Designing a minibinder against the DNA translocase FtsK

The starting design is a helical minibinder that sits mainly with its second helix against FtsK from Bacillales.

Target sequence: MFQREELAKKVDQQESGDALFPEACHFVTEQGSASSSLLQRHFSIGYNRAAKLIDMMEKKGIISGPKGSKPRQVLMSQNEIEEQQLM

Starting design: DLIRDVAEAENADVAIDFIGRLINEAIGGAESPEEAAERLANRILGEIASRRTRRARQLAFEIGDLLEQMNQDPYMRLFARAYRRARRREFQ

Backbone model:
């Protein structure tokens, strides 16, 4: 009634969290800007969900980390994101 | 510290990112979310107004405009109402 994996064959590739992530990436690349505020307004989602989407984009290198008083930079085009299979 | 970051933000989107963090820290655990939102809004608008520049005034109004578009988060809505009142007091 429990399963034992003889070998933990971890496939280390999947980090999809939020079903909205591909659409959020597309929107950010079209806008050329990324912020929790922008996602909240465009997708009608709350702070926590928007912040997690931003965190994932940053983790994958799609956008820069926080830049103090300046906006985050969008680091990839949609073609680059698709080519690297990040969404 | 984060209050200062709001006032120094290059644009309203950056400012609201700081505000989101402040709301999460100050209002989310408060016994009275309404009072916490009022205090936070007063501190933010006071800091912005203290700059006494056209840019700071523009930022205050741009922040307000964007906040009015953010009605899906109860704490953000509560803050938006408090912010509108505080802005009226500061820039009347």
């Amino acid at each position: 009634m429990f399963q034992r994996e003889e070998l933990a064959k971890k496939v280390d590739q999947q980090e999809s969290g939020d079903a909205l992530f591909p659409e959020a990436c597309h929107f950010v690349t079209e806008q050329g800007s990324a912020s929790s505020s922008l996602l909240q307004r465009h997708f009608s989602i709350g702070y926590n969900r928007a912040a997690k989407l931003i965190d994932m984009m940053e983790k994958k290198g799609i956008i820069s980390g926080p830049k103090g008083s300046k906006p985050r930079q969008v680091l990839m085009s949609q073609n680059e994101i698709e080519e690297q299979q990040l969404m | 510290d984060l209050i200062r970051d709001v006032a120094e933000a290059e644009n309203a989107d950056v400012a609201i990112d700081f505000i989101g963090r402040l709301i999460n820290e100050a209002i989310g655990g408060a016994e009275s979310p309404e009072e916490a939102a009022e205090r936070l809004a007063n501190r933010i608008l006071g800091e912005i107004a203290s700059r006494r520049t056209r840019r700071a005034r523009q930022l205050a109004f741009e922040i307000g405009d964007l906040l009015e578009q953010m009605n899906q988060d109860p704490y953000m809505r509560l803050f938006a109402r408090a912010y509108r009142r505080a802005r009226r007091r500061e820039f009347q």

On that helix, binder Asp13 and Asp17 engage target Ser36, Ser37 and Arg41, while binder Val14, Phe18 and nearby Glu10 meet the target loop from Gly68 to Pro71. The binder's fourth helix and the following loop cover target Gln40, Arg41, Ser44 and Tyr47.

Every structure and effect described here comes from computation, not measurement. Each candidate is compared with the parent, the best design so far.

Q: What does D13S+D17G do?

A: It is expected to reduce affinity sharply. In the parent, binder Asp13 hydrogen-bonds to target Ser37 and forms a salt bridge with Arg41, while binder Asp17 bonds to the backbone of target Ser36 and Ser37. Without both carboxylates, the candidate cannot be placed reliably.

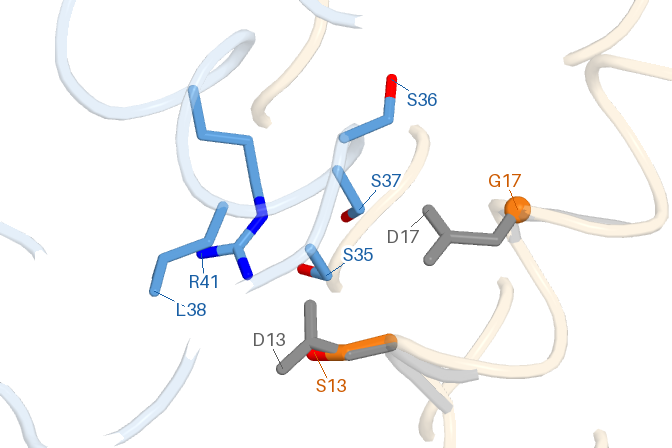
D13S+D17G overlaid on the parent's pose near target Ser36, Ser37 and Arg41, with old side chains gray, new ones orange and target residues blue. The close-ups each come from a single predicted structure, whose polar contacts are dashed; the text counts only contacts that most of the models share.

Q: How does V14N+Q72F fare?

A: This pair underperforms badly in silico. Binder Val14 packs against target Ser69 and Pro71, whereas Asn14 bonds to the backbone of Ser69 and Lys70. Binder Phe72 extends its position's contact from target Ser44 to Gln40 and Ile45, but binder Glu10 loses its salt bridge with target Lys70. New contacts need not repay lost ones.

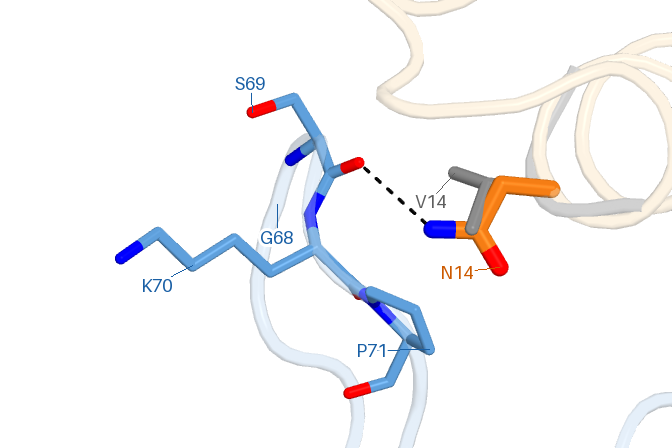
V14N beside target Ser69, Lys70 and Pro71.

Q: What about G20L+D73N?

A: It is predicted to diminish binding. Binder Leu20 rests against target Tyr47, which glycine only grazed. However, binder Asn73 drops the hydrogen bond from Asp73 to that tyrosine's backbone, and binder Gln72 leaves target Ser44. Loosening this binder loop may outweigh the added packing.

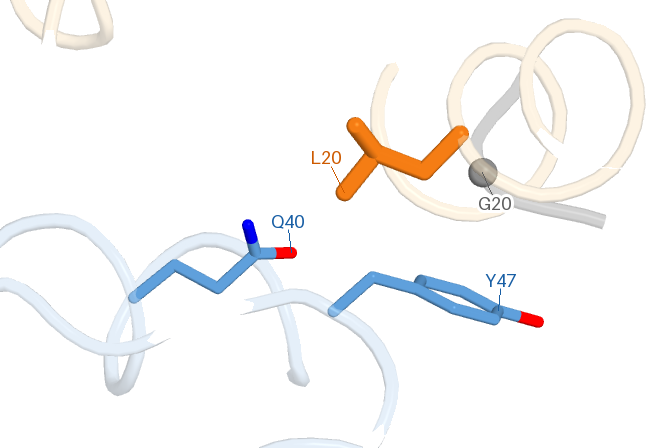
G20L with target Gln40 and Tyr47.

Q: What follows from G64A+R84E?

A: These changes are expected to enhance affinity, and the candidate becomes the parent. Neither position, in the binder's fourth and fifth helices, keeps contact with the target before or after, though binder Asp17 gains packing against target Ser36. Alanine favors a helix more than glycine does, so the benefit may be indirect.

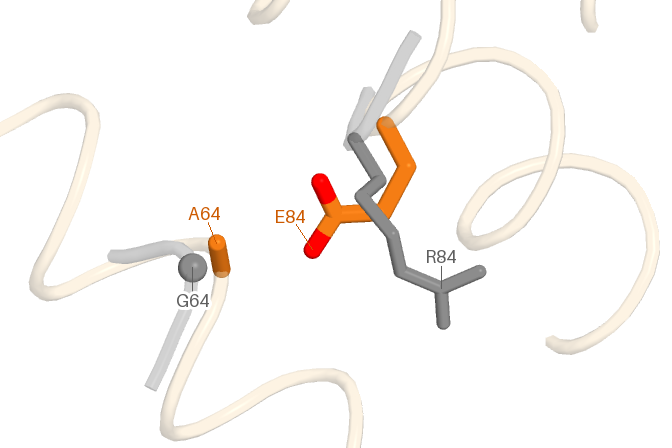
G64A+R84E, with no target residue close enough to show.

Q: What is the effect of N42S+M70Q?

A: It is predicted to be very harmful. Binder position 42 stays off the interface. Binder Met70 lies against target Gln40 and Arg41; its glutamine replacement still touches Arg41 and hydrogen-bonds to Ser37 and Gln40. Methionine's nonpolar surface may suit these long side chains better, although the other change could contribute.

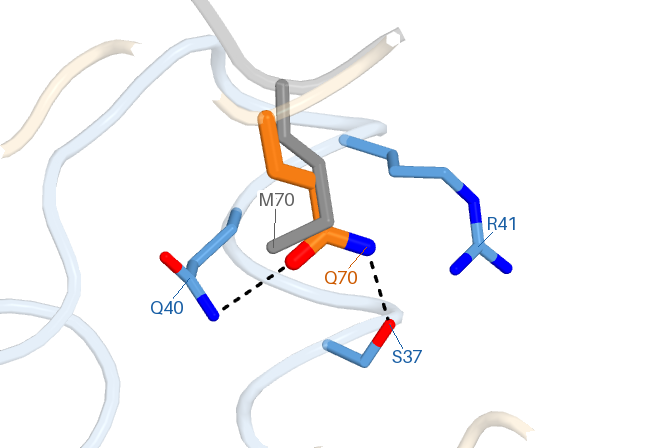
M70Q among target Ser37, Gln40 and Arg41.

Q: How does G28P+Q72L compare?

A: Affinity is expected to fall steeply. Binder Leu72 gives up Gln72's contact with target Ser44, which binder Asn71 takes over. Binder Asp17 also loses its packing on target Ser36 and its bond to the Ser37 backbone. Position 28 makes no lasting target contact, but proline could distort the binder's second helix.

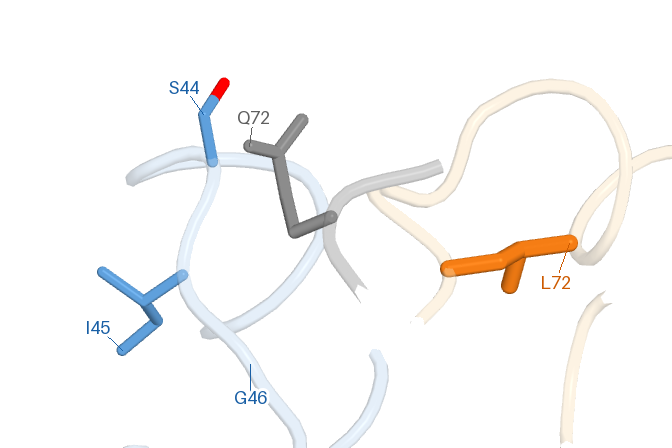
Q72L near target Ser44, Ile45 and Gly46.

Q: And R21E+N24H?

A: It outperforms the parent in silico and replaces it, keeping G64A+R84E. Binder position 21 only brushes target Tyr47 as either residue, and His24 packs against that tyrosine as Asn24 did. A histidine ring may fit the aromatic surface better, or the charge reversal may help; the contacts do not distinguish these ideas.

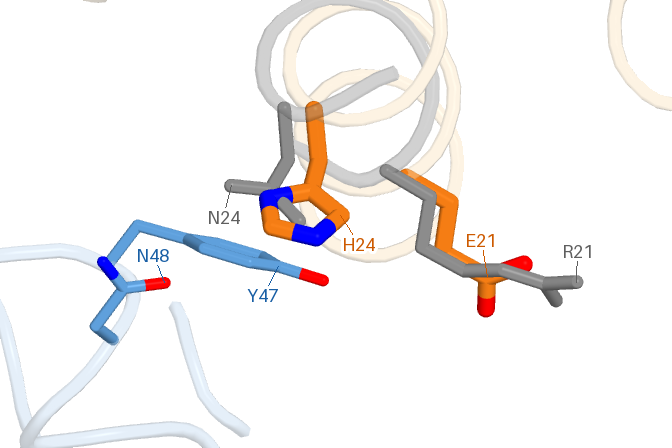
R21E+N24H beside target Tyr47 and Asn48.

Q: What happens with E10L+L66F?

A: Predicted binding diminishes greatly. In the parent, binder Glu10 touches target Pro71 and shares a backbone-to-backbone hydrogen bond with Ser69, while binder Leu66 leans on target Arg41. The candidate has no dependable pose. Leucine could in principle make the same backbone bond, so the cause is unclear.

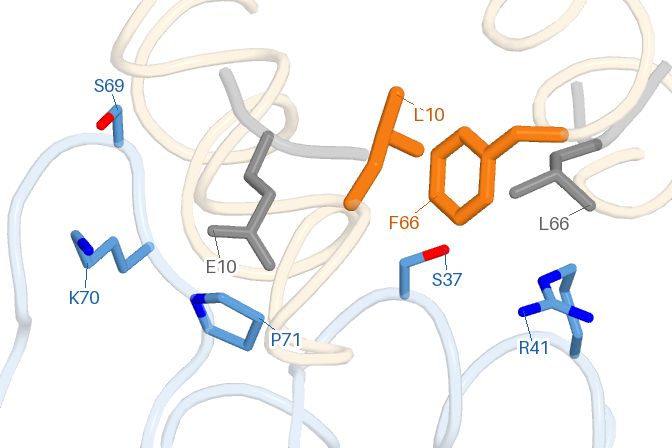
E10L+L66F overlaid on the parent's pose near target Arg41, Ser69 and Pro71.

Q: What does V14T+E21R bring?

A: A large reduction in affinity is expected. Binder Thr14 only skims the target loop where Val14 packed against Ser69 and Pro71. Threonine resembles valine in shape but trades a methyl for a hydroxyl, suggesting that nonpolar character matters here. The restored binder Arg21, still just grazing target Tyr47, may share the blame.

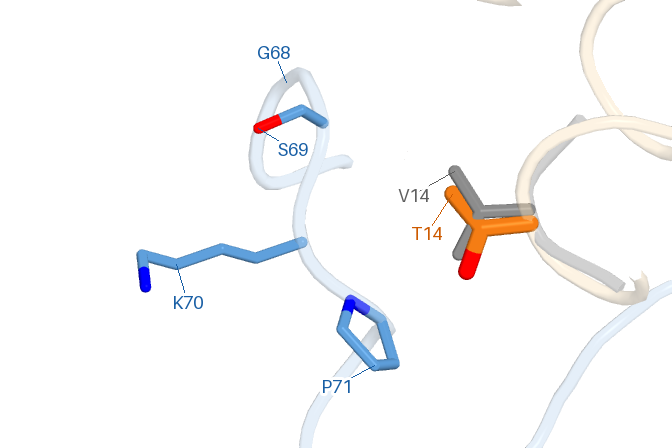
V14T facing the target loop from Gly68 to Pro71.

Q: How does D13P+L66F turn out?

A: It is predicted to be harmless, with no clear gain, so the parent stays. Binder Pro13 gives up the salt bridge with target Arg41, but bonds to Ser37 through the backbone and touches Leu38. Binder Phe66 spreads from target Arg41 onto Ser37 and Leu38. Binder Asp17 and Gln69 add hydrogen bonds to target Ser37 and Arg41, respectively, while binder Asp73 loses its bond to target Tyr47. Gains and losses seem to balance. Since Phe66 is tolerated here, suspicion in E10L+L66F shifts toward Leu10.

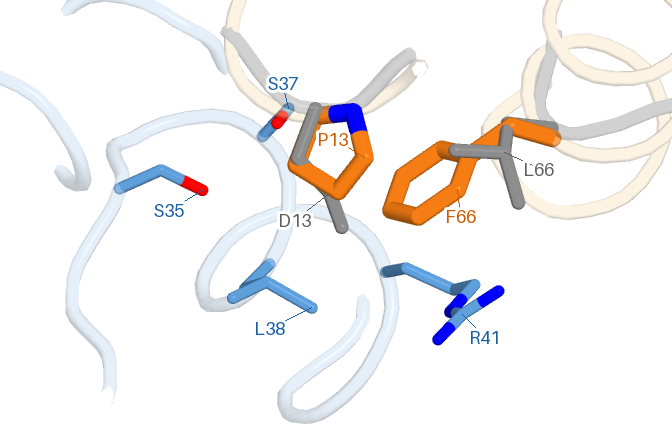
D13P+L66F around target Ser37, Leu38 and Arg41.

Q: What comes of E8Q+F18E?

A: It is predicted to diminish binding severely. Binder position 8 stays at the fringe of target Ser69. Binder Phe18 covers target Gly68, which Glu18 hardly reaches, and binder Asp73 loses its bond to target Tyr47. Glycine leaves backbone exposed, plausibly a better seat for a flat ring than for a charge.

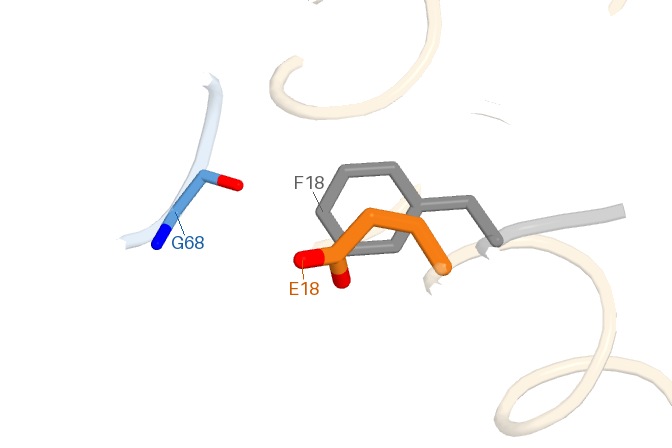
F18E next to target Gly68.

Q: Where does E8D+A9G stand?

A: In silico, it underperforms by a wide margin. Both binder positions make only glancing contact with target Ser69, before and after, so contacts do not explain the result. Aspartate and glycine might destabilize the end of the first helix, just ahead of binder Glu10.

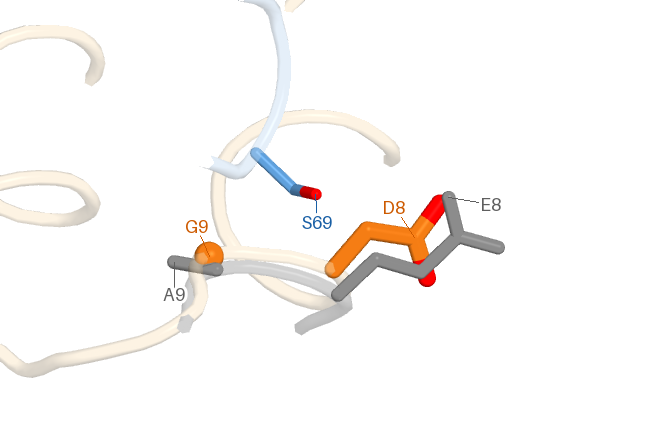
E8D+A9G near target Ser69.

Q: What about Q58R+Q72L?

A: This combination is predicted to be strongly harmful. Binder position 58 remains off the interface. Binder Leu72 abandons Gln72's packing on target Ser44 and Ile45, and binder Asn71 again moves onto Ser44. The same shift with two different accompanying changes suggests that leucine rearranges this binder loop unfavorably.

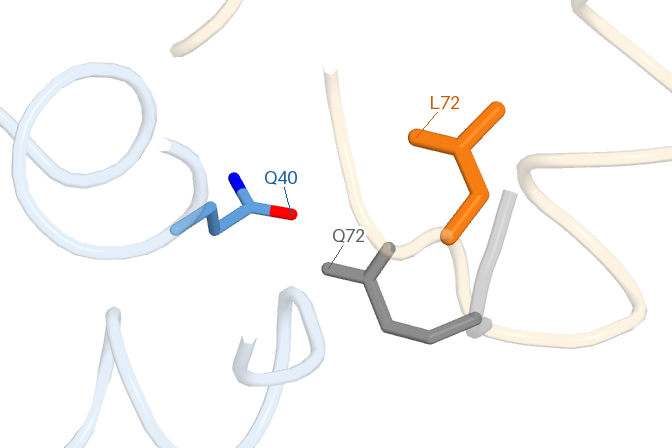
Q72L near target Gln40, with the parent overlaid on the candidate's pose.

Q: How does A9T+D17S perform?

A: It is expected to reduce affinity drastically. In the parent, binder Ala9 scarcely meets target Ser69, while binder Asp17 packs on target Ser35 and Ser36 and bonds to the backbone of Ser36 and Ser37. No reliable pose emerges for the candidate. Aspartate suits the free backbone NH groups at a helix start, a role that short, neutral serine probably cannot match.

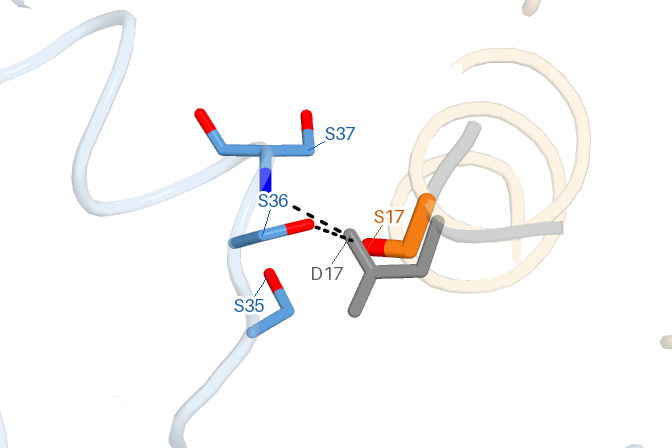
D17S beside target Ser35, Ser36 and Ser37.

Q: What results from V14E+E21R?

A: The candidate falls far below the parent in silico. It puts a charge where binder Val14 packs against target Ser69 and Pro71, and its placement becomes uncertain. This fits a preference for a nonpolar residue, though the return to binder Arg21 near target Tyr47 again clouds the attribution.

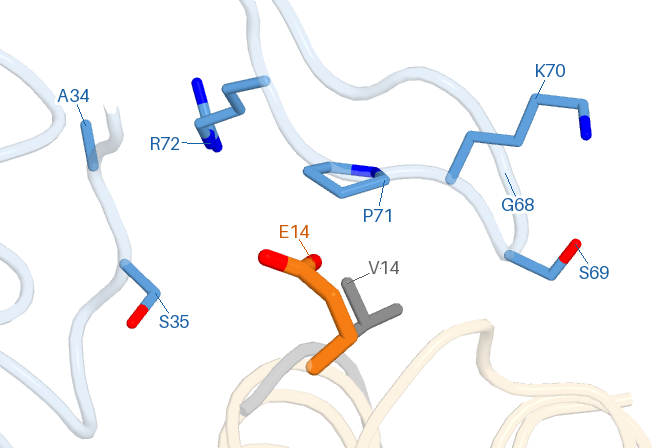
V14E near target Ser69, Pro71 and Arg72.

Q: What does D17Q+L66D do?

A: It is predicted to be highly harmful. Binder Gln17 loses Asp17's backbone hydrogen bonds and only brushes target Ser35, Ser36 and Arg72. Binder Asp66 keeps Leu66's contact with target Arg41 and adds a salt bridge. That pairing apparently cannot offset the loss at position 17, or carries a cost of its own.

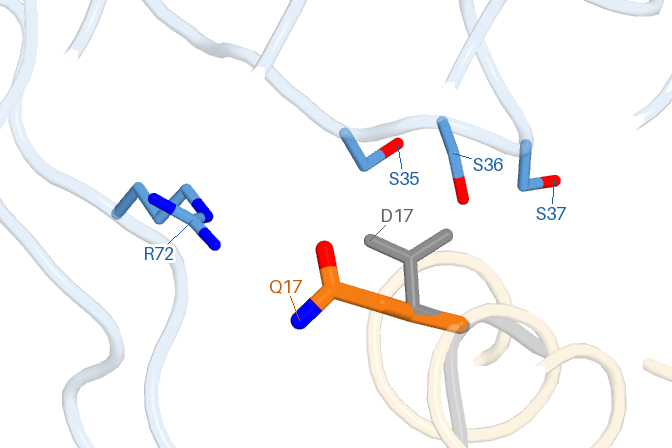
D17Q with target Ser35, Ser36, Ser37 and Arg72.

The best design overall is R21E+N24H+G64A+R84E, which has a confidently modelled interface and is predicted to boost binding over the start.

Final design: DLIRDVAEAENADVAIDFIGELIHEAIGGAESPEEAAERLANRILGEIASRRTRRARQLAFEIADLLEQMNQDPYMRLFARAYERARRREFQ

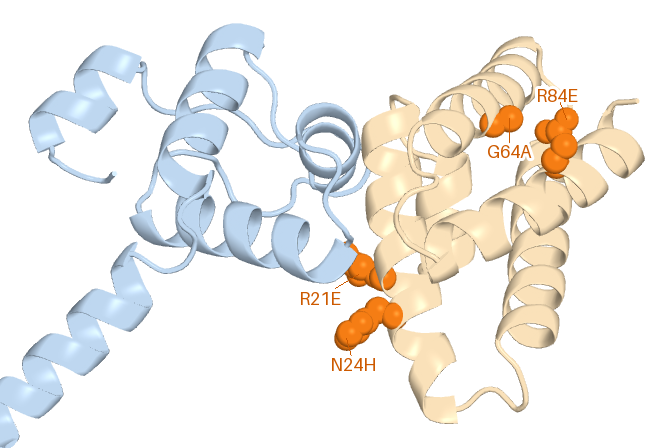
The final complex, with the target pale blue, the binder pale orange and the changed side chains as orange spheres.

Because changes come in pairs, lessons about single positions remain inferences. The predictions favor binder Asp17 against the backbone of target Ser36 and Ser37, with nonpolar Val14 and aromatic Phe18 on the target's Gly68 to Pro71 loop, where binder Glu10 adds a backbone bond. Around target Arg41, they favor hydrophobic binder residues at 66 and 70, with Asp13 supplying a salt bridge, although Pro13 with Phe66 does about as well. Along target Ser44 to Tyr47, they favor binder Gln72, Asp73 and His24, the last alongside Glu21. Away from the interface, Ala64 with Glu84 is preferred.

The predictions argue against replacing binder Asp17, putting polar residues at 14, 18 or 70, placing leucine or phenylalanine at 72, and disturbing positions 8 to 10. An extra hydrogen bond or salt bridge is no guarantee of better predicted binding when it displaces an existing fit.